# Design review: a helical minibinder for a SnoaL-like domain-containing protein

Target sequence (the SnoaL-like protein, or possibly one domain of it): MGESENRAVIERLVQCLNDKRTEVMDDLFHEDAVMDWPQSGEQVIGAVNRRAIYGAFPGLPTITPRRMLSAGDLVTLEATLDYDGPVYRSVFIFELRDGRIARETAYWAEPFEAPDWRAAWVKVDPA

Starting minibinder, 74 residues: MTPREIAREHQAHKPFLAVYGAMLKRVQREEGAGSERAVTLDRLGVEMMDAYDNNDFAELRRVKAEYIEYKAAN

Modelled complex:
Amino acid sequence: MGESENRAVIERLVQCLNDKRTEVMDDLFHEDAVMDWPQSGEQVIGAVNRRAIYGAFPGLPTITPRRMLSAGDLVTLEATLDYDGPVYRSVFIFELRDGRIARETAYWAEPFEAPDWRAAWVKVDPA
Amino acid sequence: MTPREIAREHQAHKPFLAVYGAMLKRVQREEGAGSERAVTLDRLGVEMMDAYDNNDFAELRRVKAEYIEYKAAN
Repeated sequence: MGESENRAVIERLVQCLNDKRTEVMDDLFHEDAVMDWPQSGEQVIGAVNRRAIYGAFPGLPTITPRRMLSAGDLVTLEATLDYDGPVYRSVFIFELRDGRIARETAYWAEPFEAPDWRAAWVKVDPA
Repeated sequence: MTPREIAREHQAHKPFLAVYGAMLKRVQREEGAGSERAVTLDRLGVEMMDAYDNNDFAELRRVKAEYIEYKAAN
């Protein structure tokens, strides 16, 4: 699959989540796809476990992409995830195979105010 | 449990509980705080938060499982 087709798969994933149409989201993943969560050291292996976690978790995020980059079978997504109050700055690394997600690595970080101690050396983007 | 182990448990449960709280507020807003579903979810939420605050992580896991079962049936 080409880079543009792989990018379109991830754009579709974001659209499905933002439209809360989780029934079609699962088709974007391989049956044996792995979700890798390095912050906890957890891996979610396969669709049965993936569906169980989506079913158990109390909410779905609204995803605002910051930047999406693609190269071959890799797509990366930087985004803000808003769970109707709780907000995370997230990075996703997708590895695709035959136009479906084979692996998703994800990080979630809590946002915080820019600290004063380094203000002289940074530019802070508008809210 | 050591203070470090307690902190690790809190960190592991915090995102679930935060998103649960947001979900409960949405249900209360959309269906009414007195609706059968809102009342049930509020009770489970209080039980989870009490367990979390008391470092009773076995109870916290039990109530999470009750919520998951409730969600699957409703």

The site on the target comprised the helical residues Tyr54, Gly55 and Ala56, the following loop of Phe57, Pro58 and Gly59, and a second loop bearing Tyr83, Asp84 and Pro86. Strand residues Tyr88 and Trp108 and loop residue Glu110 completed it.

In the starting design, binder helix 1 laid Phe16, Val19, Tyr20 and Met23 around target Pro58, while Ala18 rested on target Pro86. Binder Lys14 formed a salt bridge with target Glu110, as Arg26 and Arg29 did with target Asp84. From helix 3, Tyr67, Ile68 and Lys71 met the target between Gly55 and Pro58.

All structures and binding effects described here were predicted by a model, and none was measured in an experiment. Each mutant was made from, and compared with, the working design, meaning the best design up to that point.

## Pro15Val + Ala22Trp

On binder helix 1, Pro15 had grazed target Phe57 and Tyr88, and Ala22 had rested against target Asp84. Predicted affinity was far lower with valine and tryptophan in their places, and the starting design was retained. The mutant had no reliable pose. Tryptophan may have been too large for the space beside Asp84, but either change could have been responsible.

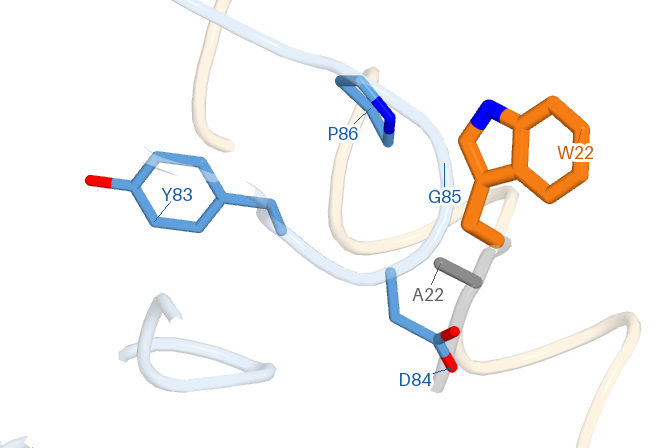
Ala22Trp beside target Tyr83, Asp84, Gly85 and Pro86, with the old side chain gray, the new one orange and target residues blue. Here and below, any dashes link polar atoms that lie close in one sampled model; a bond that most other predictions lack is treated as absent in the text.

## Phe16Leu + Tyr67Glu

Binder Phe16 had lain against target Phe57 and Pro58, and Tyr67 had reached the same proline from helix 3. This mutant was predicted to bind much more weakly and was set aside. It could not be placed confidently on the target. Aromatic rings pack well against proline, so removing both, while bringing a charge toward a nonpolar surface, plausibly undermined the interface.

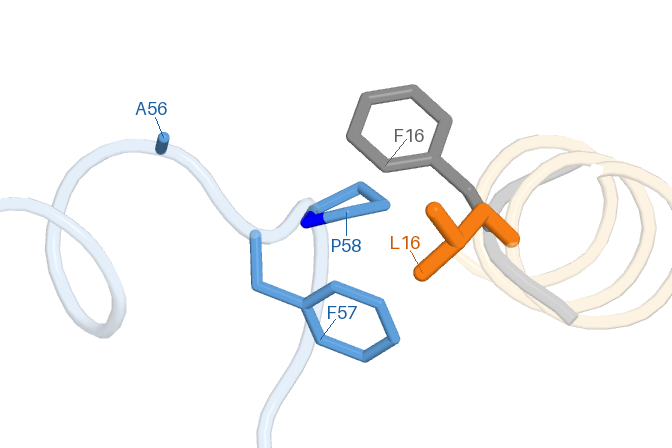
Phe16Leu, with the mutant laid onto the earlier design's pose, near target Ala56, Phe57 and Pro58.

## Pro15Arg + Ala22Leu

Arginine replaced binder Pro15, at the fringe of target Phe57 and Tyr88, and leucine replaced Ala22, next to target Asp84. The result was a far lower predicted affinity, so neither change was kept. No dependable pose emerged. A charge among aromatic rings or crowding at position 22 could account for this, and the pair did not distinguish between them.

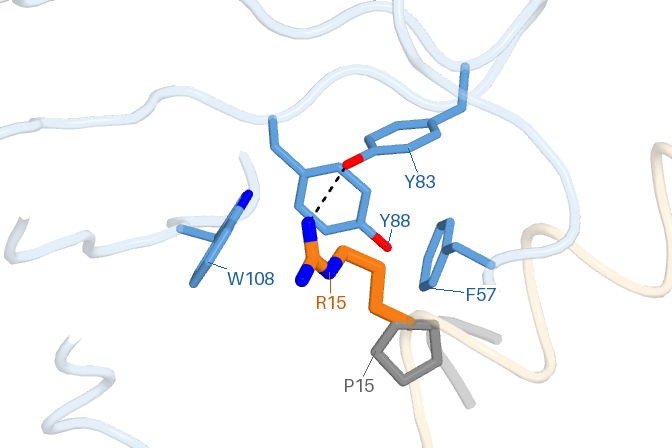
Pro15Arg with target Phe57, Tyr83, Tyr88 and Trp108.

## His13Tyr

His13, on binder helix 1, had made no steady contact with the target. With tyrosine there, the binder was predicted to bind more weakly, and histidine stayed. The mutant's placement was uncertain, and the contacts offered no explanation for the loss.

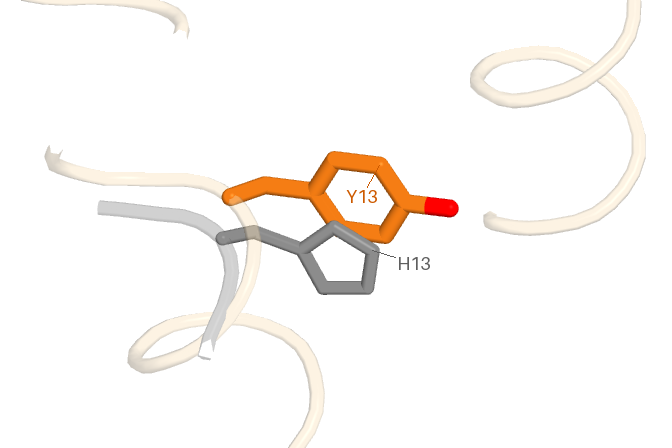
His13Tyr, with no target residue close enough to be drawn.

## Val19Met + Ile68Phe

Binder Val19 had nestled among target Phe57, Pro58, Gly59 and Tyr83, while Ile68 on helix 3 had leaned on target Ala56. Enlarging both gave a much lower predicted affinity, and the mutant was dropped. It yielded no trustworthy complex. One or both of the larger side chains may have overfilled a space suited to a compact, branched residue.

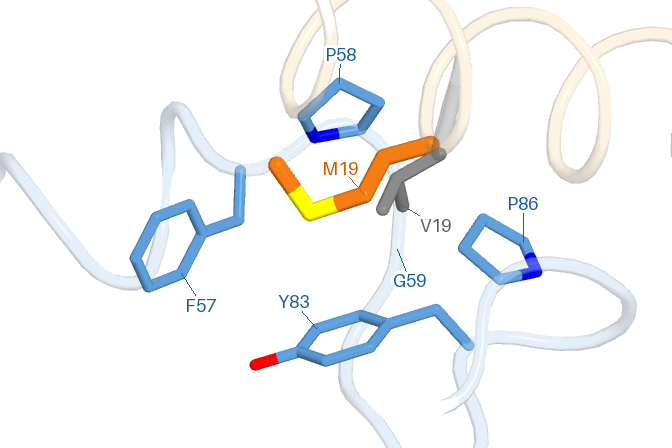
Val19Met among target Phe57, Pro58, Gly59, Tyr83 and Pro86.

## Tyr20Phe + Lys64Ile

Binder Tyr20 had sat against target Pro58, whereas Lys64 on helix 3 had no lasting target contact. The mutant was predicted to bind far more tightly and became the working design, carrying both changes forward. Phe20 met Pro58 as the tyrosine had, and Ile64 also lacked a steady partner on the target. The contacts therefore did not explain the gain, and this mutant alone could not show whether it came from removing the hydroxyl or replacing the lysine.

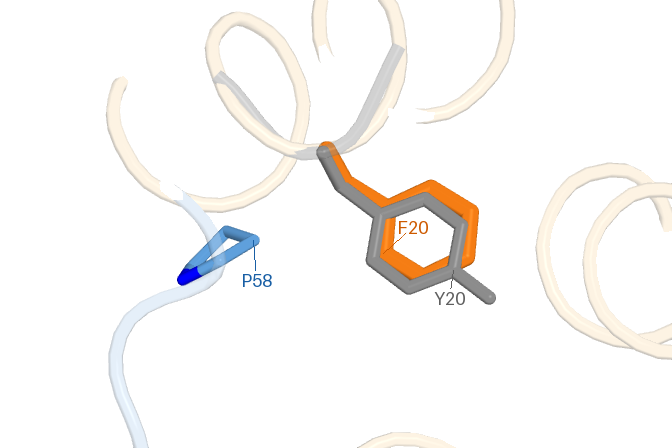
Tyr20Phe next to target Pro58.

## Arg26Lys

In the new working design, binder Arg26 on helix 1 only brushed target Asp84. Exchanging it for lysine left predicted affinity about the same, and arginine was retained. Lys26 touched Asp84 just as lightly, while binder Ala22 lost its packing against that residue. Keeping a positive charge near the carboxylate may have made the exchange easy to tolerate.

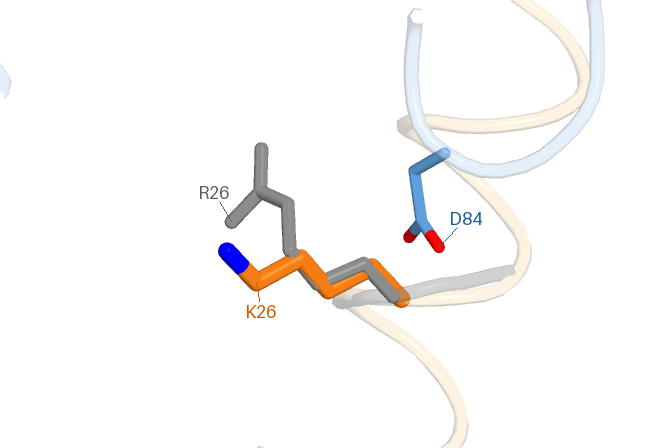
Arg26Lys near target Asp84.

## Phe20Tyr

This change returned the hydroxyl to the binder ring lying on target Pro58, leaving Ile64 in place. Predicted affinity was essentially unchanged, and the working design kept Phe20. Tyrosine again packed against Pro58, so either ring appeared to serve.

Because this mutant differed from the starting design only by Lys64Ile, it pointed to that change as the source of the earlier gain. Isoleucine may have steadied the binder's own helices, although the target contacts could not establish that.

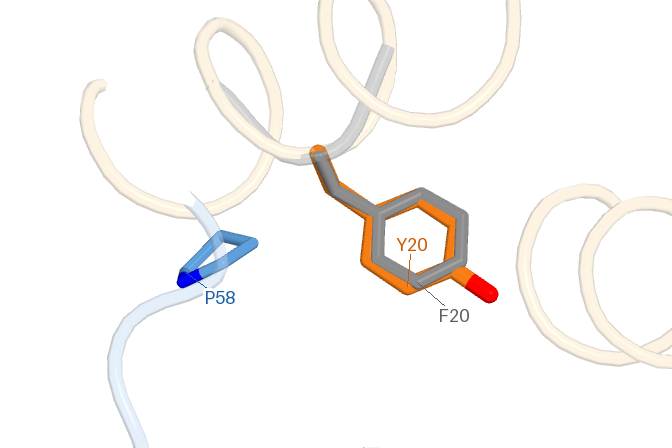
Phe20Tyr next to target Pro58.

## Phe16Leu + Phe20Met

Both binder phenylalanines had contacted target Pro58, and Phe16 had also reached target Phe57. With aliphatic residues replacing them, predicted affinity was far lower, and the changes were discarded.

Leu16 and Met20 still met Pro58, but position 16 no longer reached Phe57. Contacts from binder helix 3 shifted too: Tyr67 left Pro58 and hydrogen-bonded to the backbone of target Ala56, Ile68 lost Ala56, and Lys71 packed against Ala56 instead of Gly55. The rings, singly or together, may have helped set how both helices sat on the target.

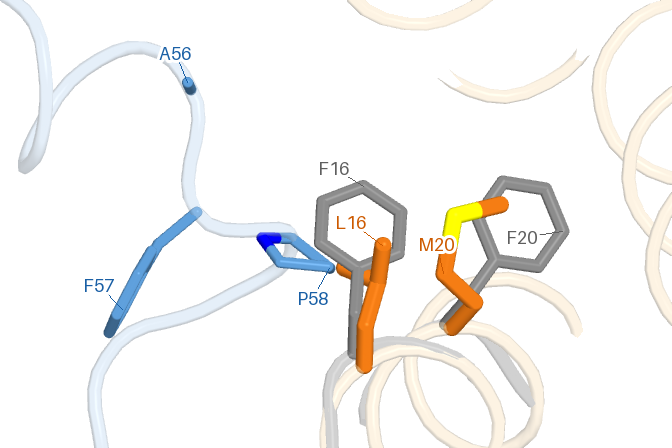
Phe16Leu + Phe20Met with target Ala56, Phe57 and Pro58.

## Phe16Met

Here binder Phe16, which spanned target Phe57 and Pro58, was changed alone. The methionine mutant was predicted to bind more weakly and was not adopted. Met16 held on to Pro58 but lost Phe57. A flexible nonpolar chain apparently could not replace the broad face of a ring against the target's aromatic side chain.

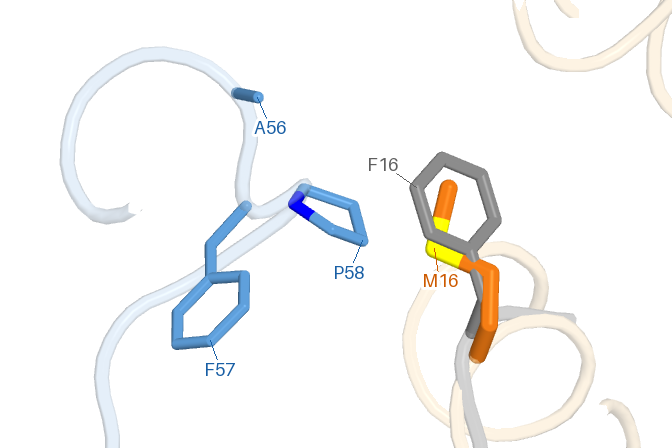
Phe16Met beside target Ala56, Phe57 and Pro58.

## Lys14Gln + Tyr67Trp

Binder Lys14 had formed a salt bridge with target Glu110, and Tyr67 had pressed against target Pro58. Together the changes lowered predicted affinity, leaving the working design as it was. Neutral Gln14 scarcely reached Glu110, whereas Trp67 kept the Pro58 contact and added a hydrogen bond to the backbone of target Ala56. The lost salt bridge was a plausible cause, though a cost from the bulkier tryptophan could not be excluded.

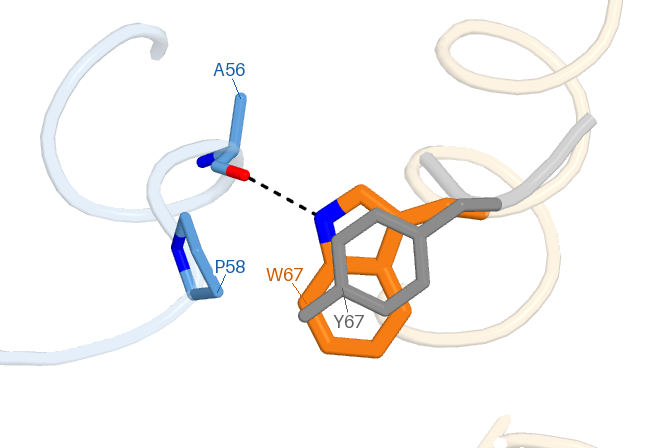
Tyr67Trp with target Ala56 and Pro58.

## Ala22Leu + Ile68Ala

In the working design, binder Ala22 lay against target Asp84 and Pro86, and Ile68 against target Ala56. This mutant enlarged the first and shortened the second. It was predicted to bind much more weakly and was set aside. Its pose was too uncertain to interpret. Crowding at position 22, lost packing at position 68, or both could have been involved.

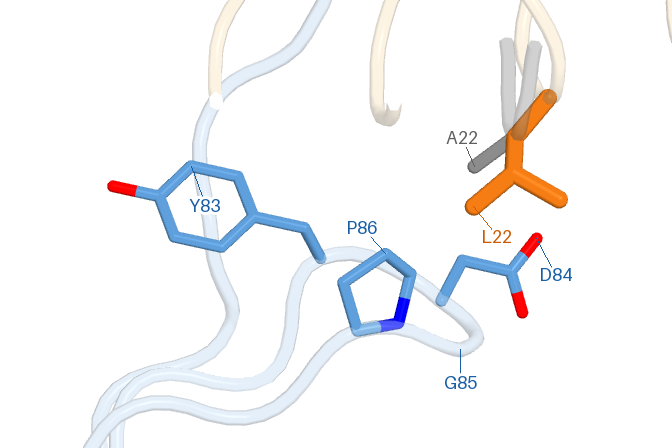
Ala22Leu beside target Tyr83, Asp84, Gly85 and Pro86.

## Lys14Arg + Glu59Ala

Binder Lys14 had paired with target Glu110, while Glu59 on binder helix 3 had no regular target contact. Predicted affinity stayed roughly level, and neither change was carried forward. Arg14 preserved the salt bridge, and Ala59 gained no steady contact, which probably explained the similar result.

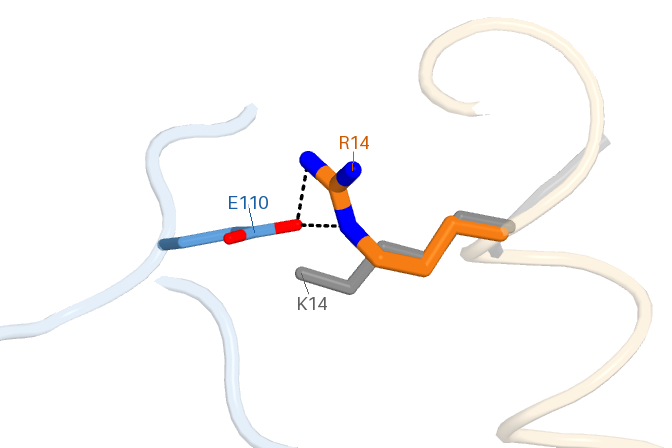
Lys14Arg, from the double mutant, near target Glu110.

## Lys14Arg

The binder lysine facing target Glu110 was next changed to arginine on its own. The mutant was predicted to bind about as tightly as the working design, which kept Lys14. The salt bridge persisted, suggesting that either positive side chain suited this position. Comparison with the preceding mutant also implied that Glu59Ala had little effect.

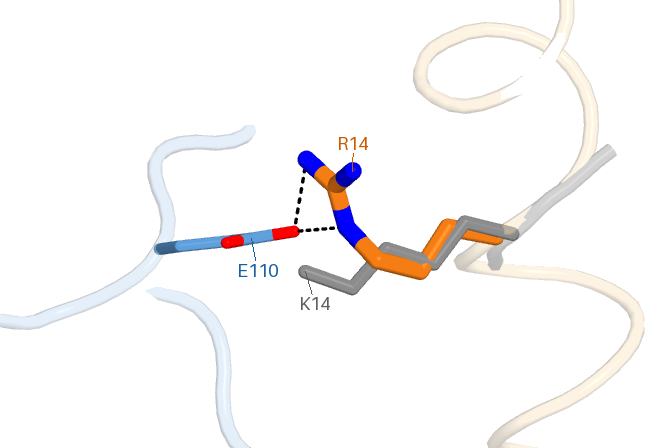
Lys14Arg alone, near target Glu110.

## Phe16Ala

Alanine removed the binder ring that had covered target Phe57 and Pro58. Far lower predicted affinity followed, and Phe16 remained. No reliable pose was found. The single changes at this position now formed a series, with phenylalanine ahead of methionine and alanine last, consistent with a need for enough nonpolar surface to span both target residues.

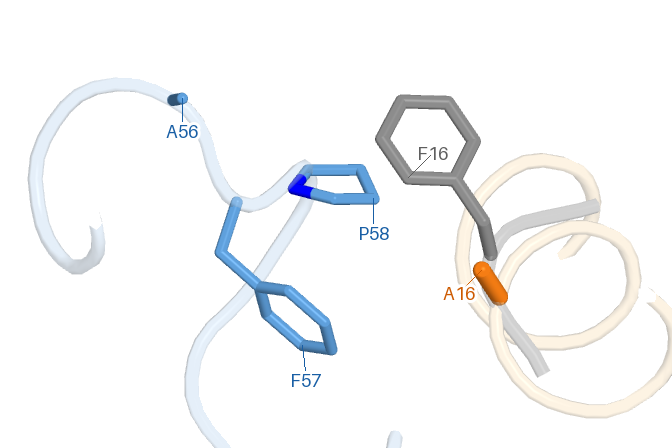
Phe16Ala beside target Ala56, Phe57 and Pro58.

## Tyr67Met + Ile68Tyr

These neighbours on binder helix 3 had touched target Pro58 and Ala56, respectively. The mutant was predicted to bind far more weakly and was not kept. Its position on the target could not be assigned with confidence. Losing the ring beside Pro58 or forcing a larger one against Ala56 might have disturbed the fit, but neither change was tested alone.

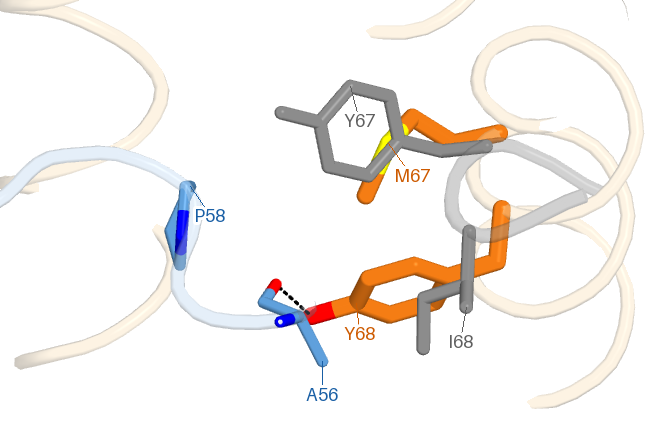
Tyr67Met + Ile68Tyr with target Ala56 and Pro58.

## Pro15Met

Binder Pro15 had made only glancing contact with target Phe57 and Tyr88. Predicted affinity was higher with methionine, and the change joined the working design. Met15 packed against target Phe57, Tyr83, Tyr88 and Trp108. Its long, flexible, uncharged side chain probably filled an aromatic hollow that proline could hardly reach, and removing proline may also have helped the helix.

Valine is shorter and arginine is charged, which could have made them less suitable here. Both had been accompanied by a larger residue at position 22, however, so their own effects remained unknown.

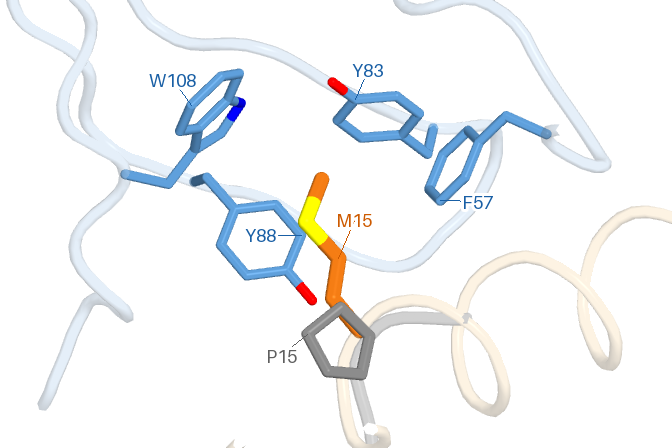
Pro15Met with target Phe57, Tyr83, Tyr88 and Trp108.

## Arg29Asn

Arg29 on binder helix 1 had formed a salt bridge with target Asp84. Asparagine made no appreciable difference to predicted affinity, and Arg29 was retained. Asn29 had no steady target contact. The bridge thus appeared dispensable, perhaps because water competed for the charges or because binder Arg26 lay near the same carboxylate.

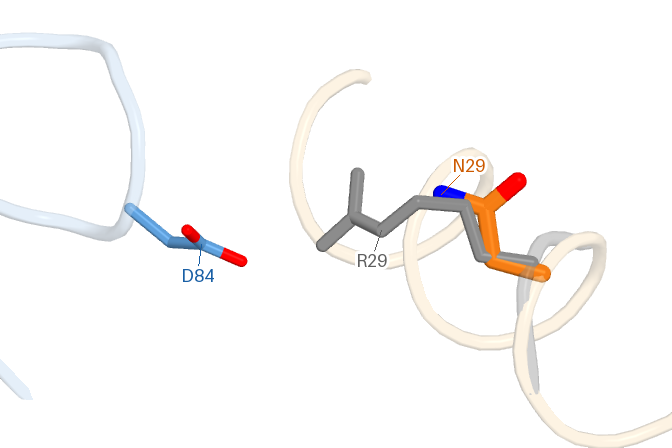
Arg29Asn near target Asp84.

## Final design: Pro15Met + Tyr20Phe + Lys64Ile

Sequence of the best design: MTPREIAREHQAHKMFLAVFGAMLKRVQREEGAGSERAVTLDRLGVEMMDAYDNNDFAELRRVIAEYIEYKAAN

This design was predicted to bind far more tightly than the starting one, and its interface was modelled with confidence. The comparisons attributed the gain to Lys64Ile and Pro15Met, with Tyr20Phe approximately neutral.

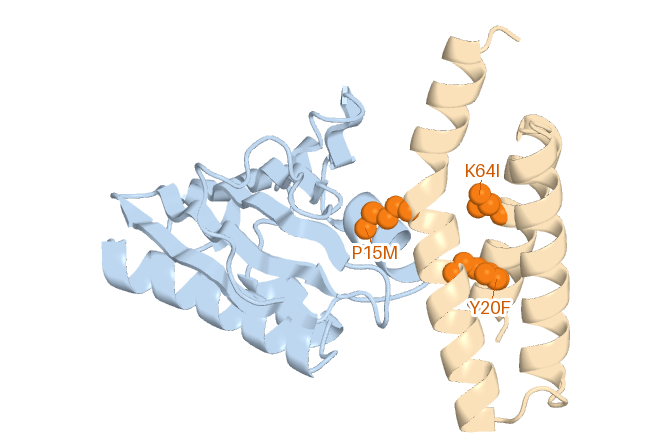
The whole final complex, with the target pale blue, the binder pale orange and side chains that differ from the start as orange spheres.

## What this target wants from a binder

The predictions favored nonpolar packing around target Phe57 and Pro58, extended toward Tyr83, Tyr88 and Trp108. On the binder, the clearest evidence supported phenylalanine at 16 and methionine at 15, with either phenylalanine or tyrosine at 20. Isoleucine was favored over lysine at 64, despite making no steady target contact.

The best design also kept small alanine at 22, branched Val19 and Ile68, and aromatic Tyr67. Every mutant altering these had lower predicted affinity, but all carried paired changes, so the individual preferences remained tentative. Binder Ala18, Met23 and Lys71, the last hydrogen-bonded to the backbone of target Gly55 and Phe57, were never varied.

Among the charged binder positions, lysine or arginine at 14 suited target Glu110, while those facing target Asp84 tolerated lysine at 26 or asparagine at 29. The predictions argued against removing the ring at 16 or placing tyrosine at 13. Less certainly, they disfavored enlarging 19 or 22, neutralizing 14, replacing Tyr67, or changing the size of Ile68 in either direction.